Edits to an antibody Fv against an archaeal MIP18 family-like domain-containing protein

Target sequence: MNRLQKKLQRRLVKAMGNWQDPHMDKPLTDSTYVQAVNISEEGNVRIRYQPSRPHCPCCLIDARALRRHLSEIKGVVSLQLDIVDVPASERWSRLVND

Starting Fv, heavy and light variable domains: VH: QVQLVQSGAEVKKPGSSVKVSCKASGGTSIINVYSWVRQAPGQGLEWMGWILVSLDVTNYAQKFQGRVIITADESSNTAYMELNSLKSEDTAVYYCAKNEFDEPTSPHSHSTLFLGIWGQGTMVTVSS VL: DIVLTQTPLSLPVSLGDQASISCRSSQSVVDSNGNYAFHWYLQKPGQSPKLLIYKVSNRASGVPDRFSGSGSGTDFTLKISRVEAEDLGVYFCSQVTLDSIITFGAGTKLELK

Computed backbone of the complex, before any changes:
Amino acid sequence: MNRLQKKLQRRLVKAMGNWQDPHMDKPLTDSTYVQAVNISEEGNVRIRYQPSRPHCPCCLIDARALRRHLSEIKGVVSLQLDIVDVPASERWSRLVND
Amino acid sequence: QVQLVQSGAEVKKPGSSVKVSCKASGGTSIINVYSWVRQAPGQGLEWMGWILVSLDVTNYAQKFQGRVIITADESSNTAYMELNSLKSEDTAVYYCAKNEFDEPTSPHSHSTLFLGIWGQGTMVTVSS
Amino acid sequence: DIVLTQTPLSLPVSLGDQASISCRSSQSVVDSNGNYAFHWYLQKPGQSPKLLIYKVSNRASGVPDRFSGSGSGTDFTLKISRVEAEDLGVYFCSQVTLDSIITFGAGTKLELK
């Protein structure tokens, strides 16, 4: 990673660490939720994320709010929150990133 | 502004099934959750289940598990509740309600759901 | 299973009285941020239920400020500072679990003496 990518990673880790999972008292930086973070040289971000409850409407709403919050971080050009390891993960991802 | 209009009253025999519809009008959101709640005459409210329409995910109260089927048609903004193997104690008014969410505005908030919009109710009478 | 116990089940009043309705949950349900998904609904005679108070103390749109909610843990209270005729009906408390299971209390009928 270049210097700008390292700065952005640090900002993302801090922001996710301040975001609590509503069902478990753990930060989102726990590897059970955030499985991968990919940052391009231009500042395009993709995050692989597993919600704590695959059937919870509130988790879907919270994931949309999370994506919006992270996308506003300085240096982020775009942010995609890829929902994984839940039924209908593609529908989840479309609803979250809309 | 959102309004829920339910199908008309029904009279059913024991052992049959009923399917009640609930049509939403006046606007839509990208995420829609509909609950079904019933009220027997002179009794309180009893939650039966909900459907998260865009994901086609249902959650049923344990009492109704195996007898209730909640479905939705996203294109017509209509939710349905089907109750099978009807008994006289299933005589009730059946309400649909659209769940609303307290959307988080900060990293330390969490959404919650509540029944913000209710249909007019559908009387289902089960008698021989 | 969560059980919500409302007291009293019947509350006779005169117009202008203060009214207080209690609801006790068999189990405290609080999210990781300290919030309770605890709500109050009013069903007026011949009508559908309507949301009155959400998240313990927040009035729904159009609800007058004579209604207030409070509580934490397992004990929650709805107060009406000055009862009006339009307030008569049945009040239901409700709690939502972290798995989005909805439970109602048995209801409190607010009625004229």

The site centred on the target's Pro57, Cys58, Leu60, Ile61 and Asp62. It was flanked by the loop around Pro22 and His23, by Arg53, and by a helix bearing Arg91, Trp92 and Leu95. Numbering is sequential along each chain rather than by antibody convention. All structures and binding outcomes here were computed, not measured.

The first mutant changed heavy-chain Leu52 to Asn and Leu113 to Tyr, and underperformed the starting design in silico. Tyr113 reached target Cys58, but Asn52 lost target Leu60 and only grazed Pro57. A polar amide probably suited that nonpolar patch poorly.

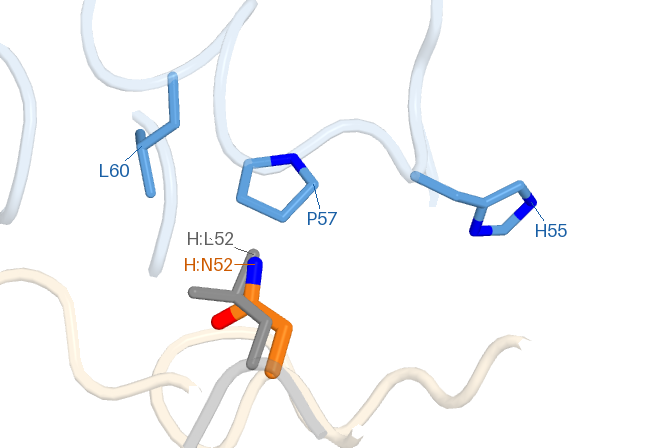
Heavy-chain Leu52 to Asn near target Pro57 and Leu60, with the old side chain gray, the new one orange and target residues blue. Dashes in these pictures mark polar contacts in a single prediction; a bond that most other predictions lack is treated as absent in the text.

Heavy-chain Ser54 to Glu and Phe101 to Arg, with light-chain Ser32 to Val, left the prediction about level. Arg101 gave up the ring's contacts with target Pro57, Cys58 and Ile61, while Val32 settled against target Pro22, Met24 and Asp25. Loss and gain may have cancelled. Glu54 still touched target Leu95.

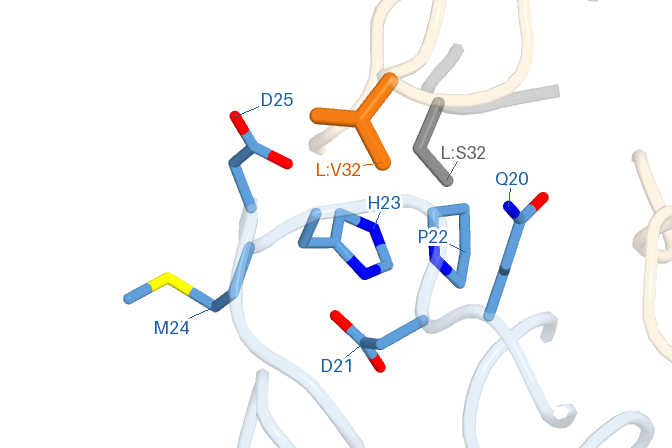
Light-chain Ser32 to Val beside target residues Gln20 through Asp25.

A mutant pairing heavy-chain Ser111 to Asp with light-chain Asp99 to Thr underperformed the incumbent. Ser111 had hydrogen-bonded to target Asp62 and the Cys58 backbone; Asp111 lost those bonds and plausibly repelled Asp62. Thr99 also forfeited the salt bridge to target Arg53.

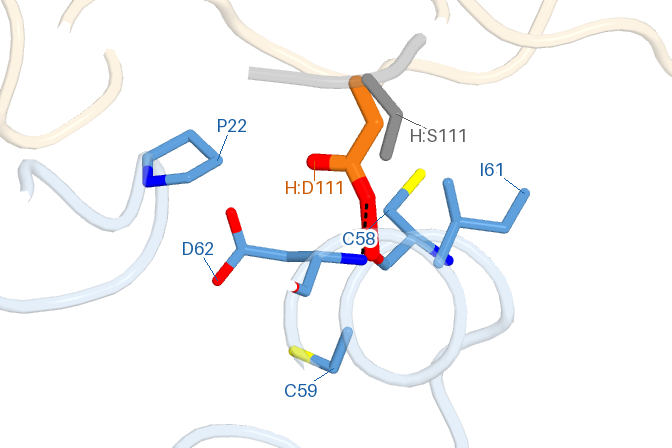
Heavy-chain Ser111 to Asp near target Cys58, Ile61 and Asp62.

With heavy-chain Ser54 to Tyr and light-chain Leu98 to Asn, the computed result was essentially unchanged. Tyr54 gained hydrogen bonds to target Arg91, but neighbouring heavy-chain Leu55 lost Arg91 and Leu95, suggesting an exchange of contacts. Asn98 touched target His23 without the former backbone hydrogen bond.

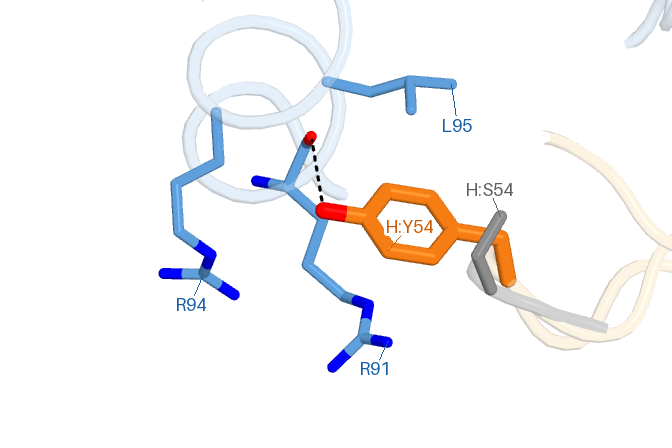
Heavy-chain Ser54 to Tyr beside target Arg91, Arg94 and Leu95.

Heavy-chain Asp56 to Glu and Leu113 to Asn, plus light-chain Ser100 to Arg, underperformed in silico. Glu56 formed a salt bridge with target Arg91, and Arg100 hydrogen-bonded to target His23. However, Asn113 made no lasting contact and heavy-chain Ser111 lost its bond to target Cys58, perhaps outweighing those gains.

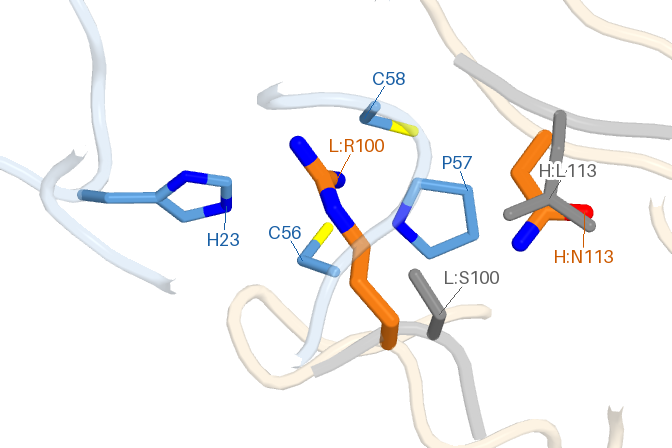
Light-chain Ser100 to Arg and heavy-chain Leu113 to Asn near target His23, Cys56, Pro57 and Cys58.

The incumbent outperformed a mutant carrying heavy-chain Val33 to Ile, Leu52 to Ile and Leu55 to Met. Both isoleucines kept target Pro57, but neither Ile52 nor Met55 retained target Leu60, and heavy-chain Phe101 slipped off target Pro57 and Cys58. Even conservative edits apparently loosened the central fit.

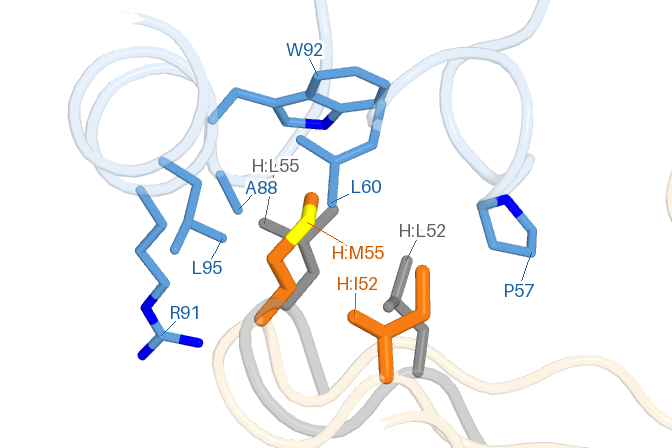
Heavy-chain Leu55 to Met and Leu52 to Ile near target Pro57, Leu60, Arg91, Trp92 and Leu95.

Heavy-chain Trp50 to Arg, Leu52 to Ile and Thr112 to Ile together outperformed the incumbent in silico and were carried forward. Arg50 and Ile52 lay against target Pro57, Ile112 only brushed target Cys58, and light-chain Ser32 moved its hydrogen bond from target Asp21 to Gln20. These contacts did not explain the gain, although Ile52 was evidently tolerable.

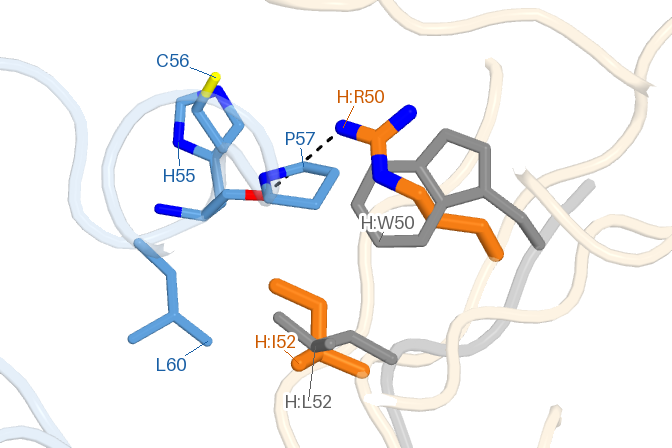
Heavy-chain Leu52 to Ile and Trp50 to Arg near target His55, Pro57 and Leu60.

Next came heavy-chain Ile30 to Lys and Val57 to Thr, which outperformed that design and were kept. Ile30 had only skimmed the target, whereas Lys30 formed a salt bridge with target Asp98. Thr57 preserved the contact with target His55. The charge pair was the likelier cause, though it was not tested alone.

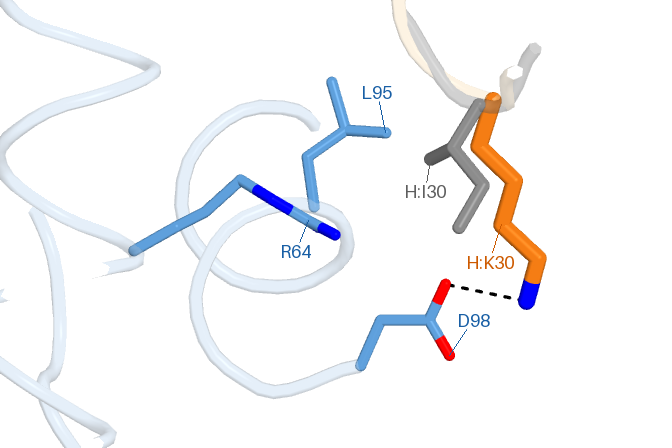
Heavy-chain Ile30 to Lys near target Arg64, Leu95 and Asp98.

Combining heavy-chain Arg50 to Thr and Ser54 to Glu with light-chain Asn33 to Asp outperformed the incumbent and replaced it. Thr50 largely withdrew from target Pro57, Glu54 kept serine's contacts with target Arg91 and Leu95, and Asp33 made no stable contact. Elsewhere, heavy-chain His108 gained hydrogen bonding to target Asn18. A more negative binder may have suited this arginine-rich site, but no single edit could be credited.

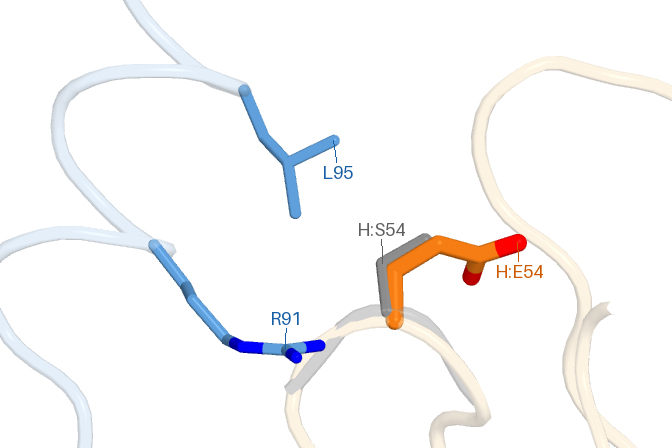
Heavy-chain Ser54 to Glu beside target Arg91 and Leu95.

Heavy-chain Val33 to Ser and Leu113 to Ile, with light-chain Asp99 to Ser, underperformed by a wide margin. Ser99 lost the salt bridge to target Arg53, as threonine had earlier. Ile113 kept target Cys58 but lost Pro57, and Ser33 offered that proline less nonpolar surface. The losses may have compounded.

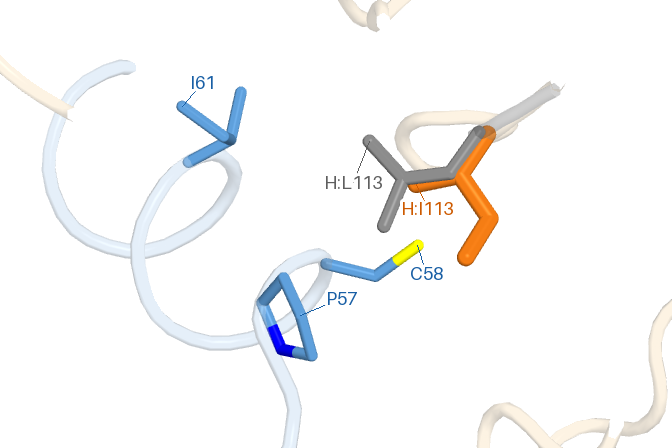
Heavy-chain Leu113 to Ile near target Pro57, Cys58 and Ile61.

The mutant with heavy-chain Lys30 to Phe, Thr50 to Trp and Glu54 to Ser greatly underperformed in silico. Phe30 lay against target Arg64, abandoning the Asp98 salt bridge. Trp50 regained target Pro57, and Ser54 kept glutamate's contacts. The missing charge pair probably mattered, though the reversions may have contributed.

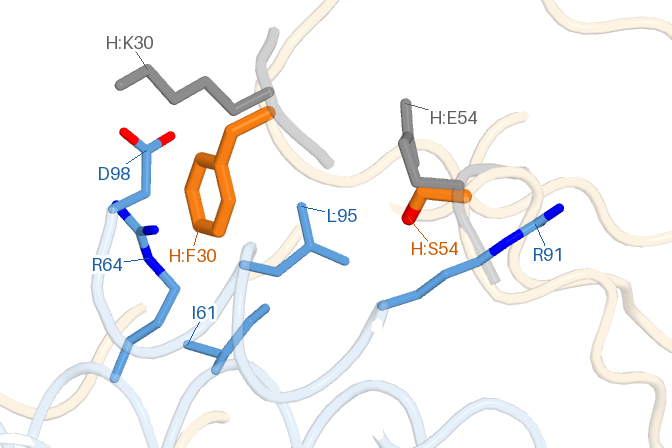
Heavy-chain Lys30 to Phe and Glu54 to Ser near target Arg64, Arg91, Leu95 and Asp98.

After heavy-chain Glu54 to Tyr, Leu55 to Trp and Ser111 to Arg, the design underperformed severely. No reliable bound arrangement was predicted, so new contacts could not be read. Since Tyr54 had been tolerated earlier, crowding seemed likelier from Trp55 against target Leu60 and Trp92, or from Arg111 in serine's place beside target Asp62.

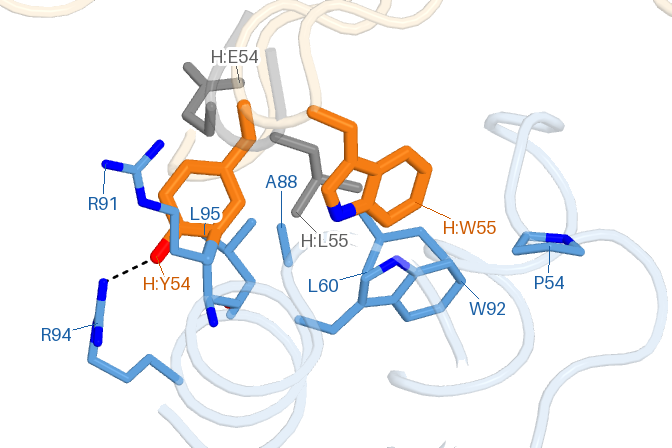
Heavy-chain Leu55 to Trp and Glu54 to Tyr near target Leu60, Arg91, Trp92 and Leu95.

Heavy-chain Phe101 to Ile with light-chain Asp99 to Glu roughly matched the incumbent. Ile101 still met target Ile61, and Glu99 retained the Arg53 salt bridge, suggesting that charge mattered more than length there. Heavy-chain His108 lost a hydrogen bond to target Asn18 without evident net cost.

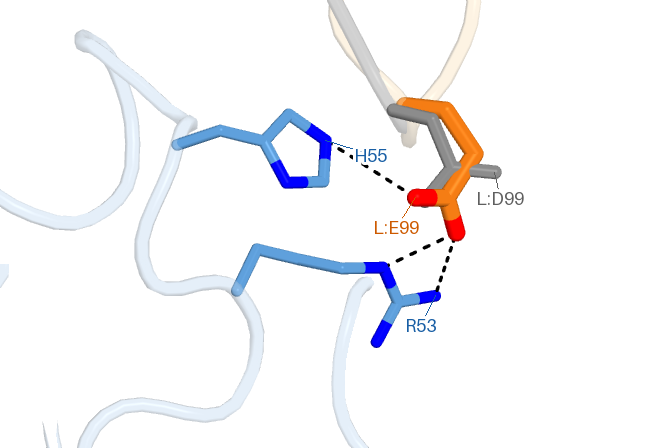
Light-chain Asp99 to Glu beside target Arg53 and His55.

Changing heavy-chain Ile31 to Gln and Ser106 to Thr gave a mutant that underperformed in silico. Position 106 had no persistent contact either way. Gln31 kept target Leu60 and traded Arg64 for Ile61, while heavy-chain Leu55 lost Leu60. The polar side chain may have covered this hydrophobic surface less well.

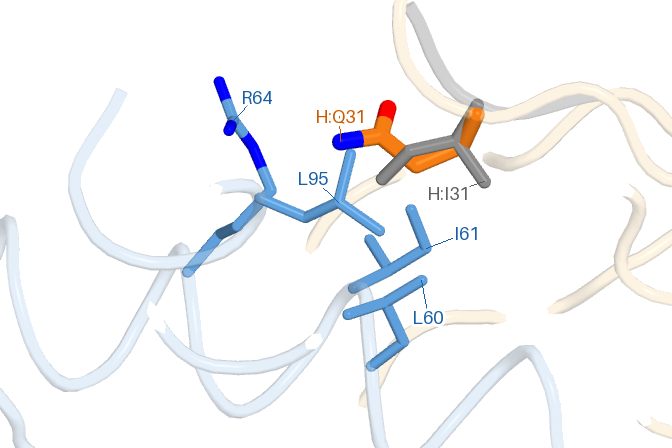
Heavy-chain Ile31 to Gln near target Leu60, Ile61 and Arg64.

Heavy-chain Ile52 to Leu and Thr57 to Arg, alongside light-chain Asp33 to Asn, underperformed the incumbent. Leu52 recovered target Leu60, but Arg57 only grazed target His55, and heavy-chain Leu113 lost target Pro57. Asn33 stayed clear of the target. Poorer fit or added positive charge could have been responsible.

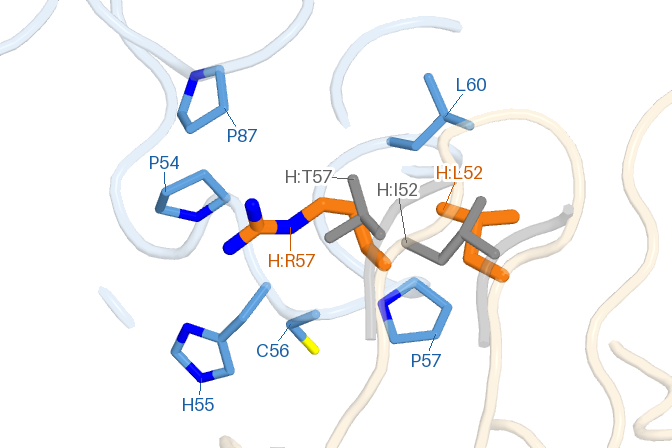
Heavy-chain Ile52 to Leu and Thr57 to Arg near target His55, Pro57 and Leu60.

The best design was the ninth mutant, which far outperformed the start in silico and had a confidently predicted interface. It carried heavy-chain Ile30 to Lys, Trp50 to Thr, Leu52 to Ile, Ser54 to Glu, Val57 to Thr and Thr112 to Ile, plus light-chain Asn33 to Asp.

Final sequence: VH: QVQLVQSGAEVKKPGSSVKVSCKASGGTSKINVYSWVRQAPGQGLEWMGTIIVELDTTNYAQKFQGRVIITADESSNTAYMELNSLKSEDTAVYYCAKNEFDEPTSPHSHSILFLGIWGQGTMVTVSS VL: DIVLTQTPLSLPVSLGDQASISCRSSQSVVDSDGNYAFHWYLQKPGQSPKLLIYKVSNRASGVPDRFSGSGSGTDFTLKISRVEAEDLGVYFCSQVTLDSIITFGAGTKLELK

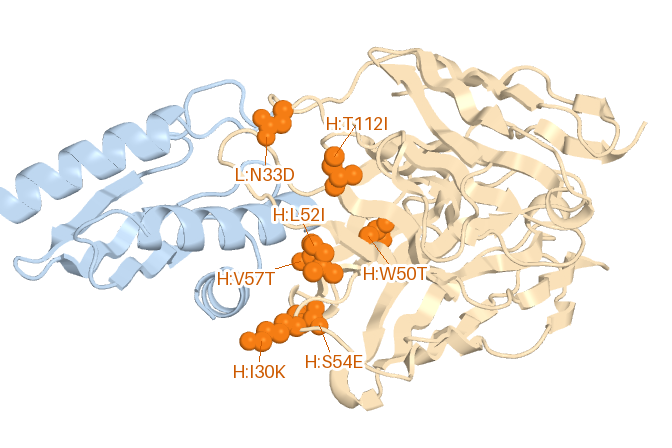
The whole final complex, with the target pale blue, the binder pale orange and side chains differing from the start as orange spheres.

Because edits came in groups, the preferences at each position are inferences. The predictions favored aliphatic side chains at heavy-chain 31, 33, 52, 55 and 113, covering the target's Pro57, Cys58, Leu60, Trp92 and Leu95. They favored a small serine at heavy-chain 111, bonded to target Cys58 and Asp62, and complementary charges at the edges: lysine at heavy-chain 30 for target Asp98, and aspartate or glutamate at light-chain 99 for target Arg53. Heavy-chain 54 and 101 appeared more permissive, and a compact valine or threonine sufficed at heavy-chain 57. The predictions argued against polar replacements in the nonpolar core, bulk at heavy-chain 55, charge or bulk at heavy-chain 111, and breaking the salt bridges to target Arg53 or Asp98.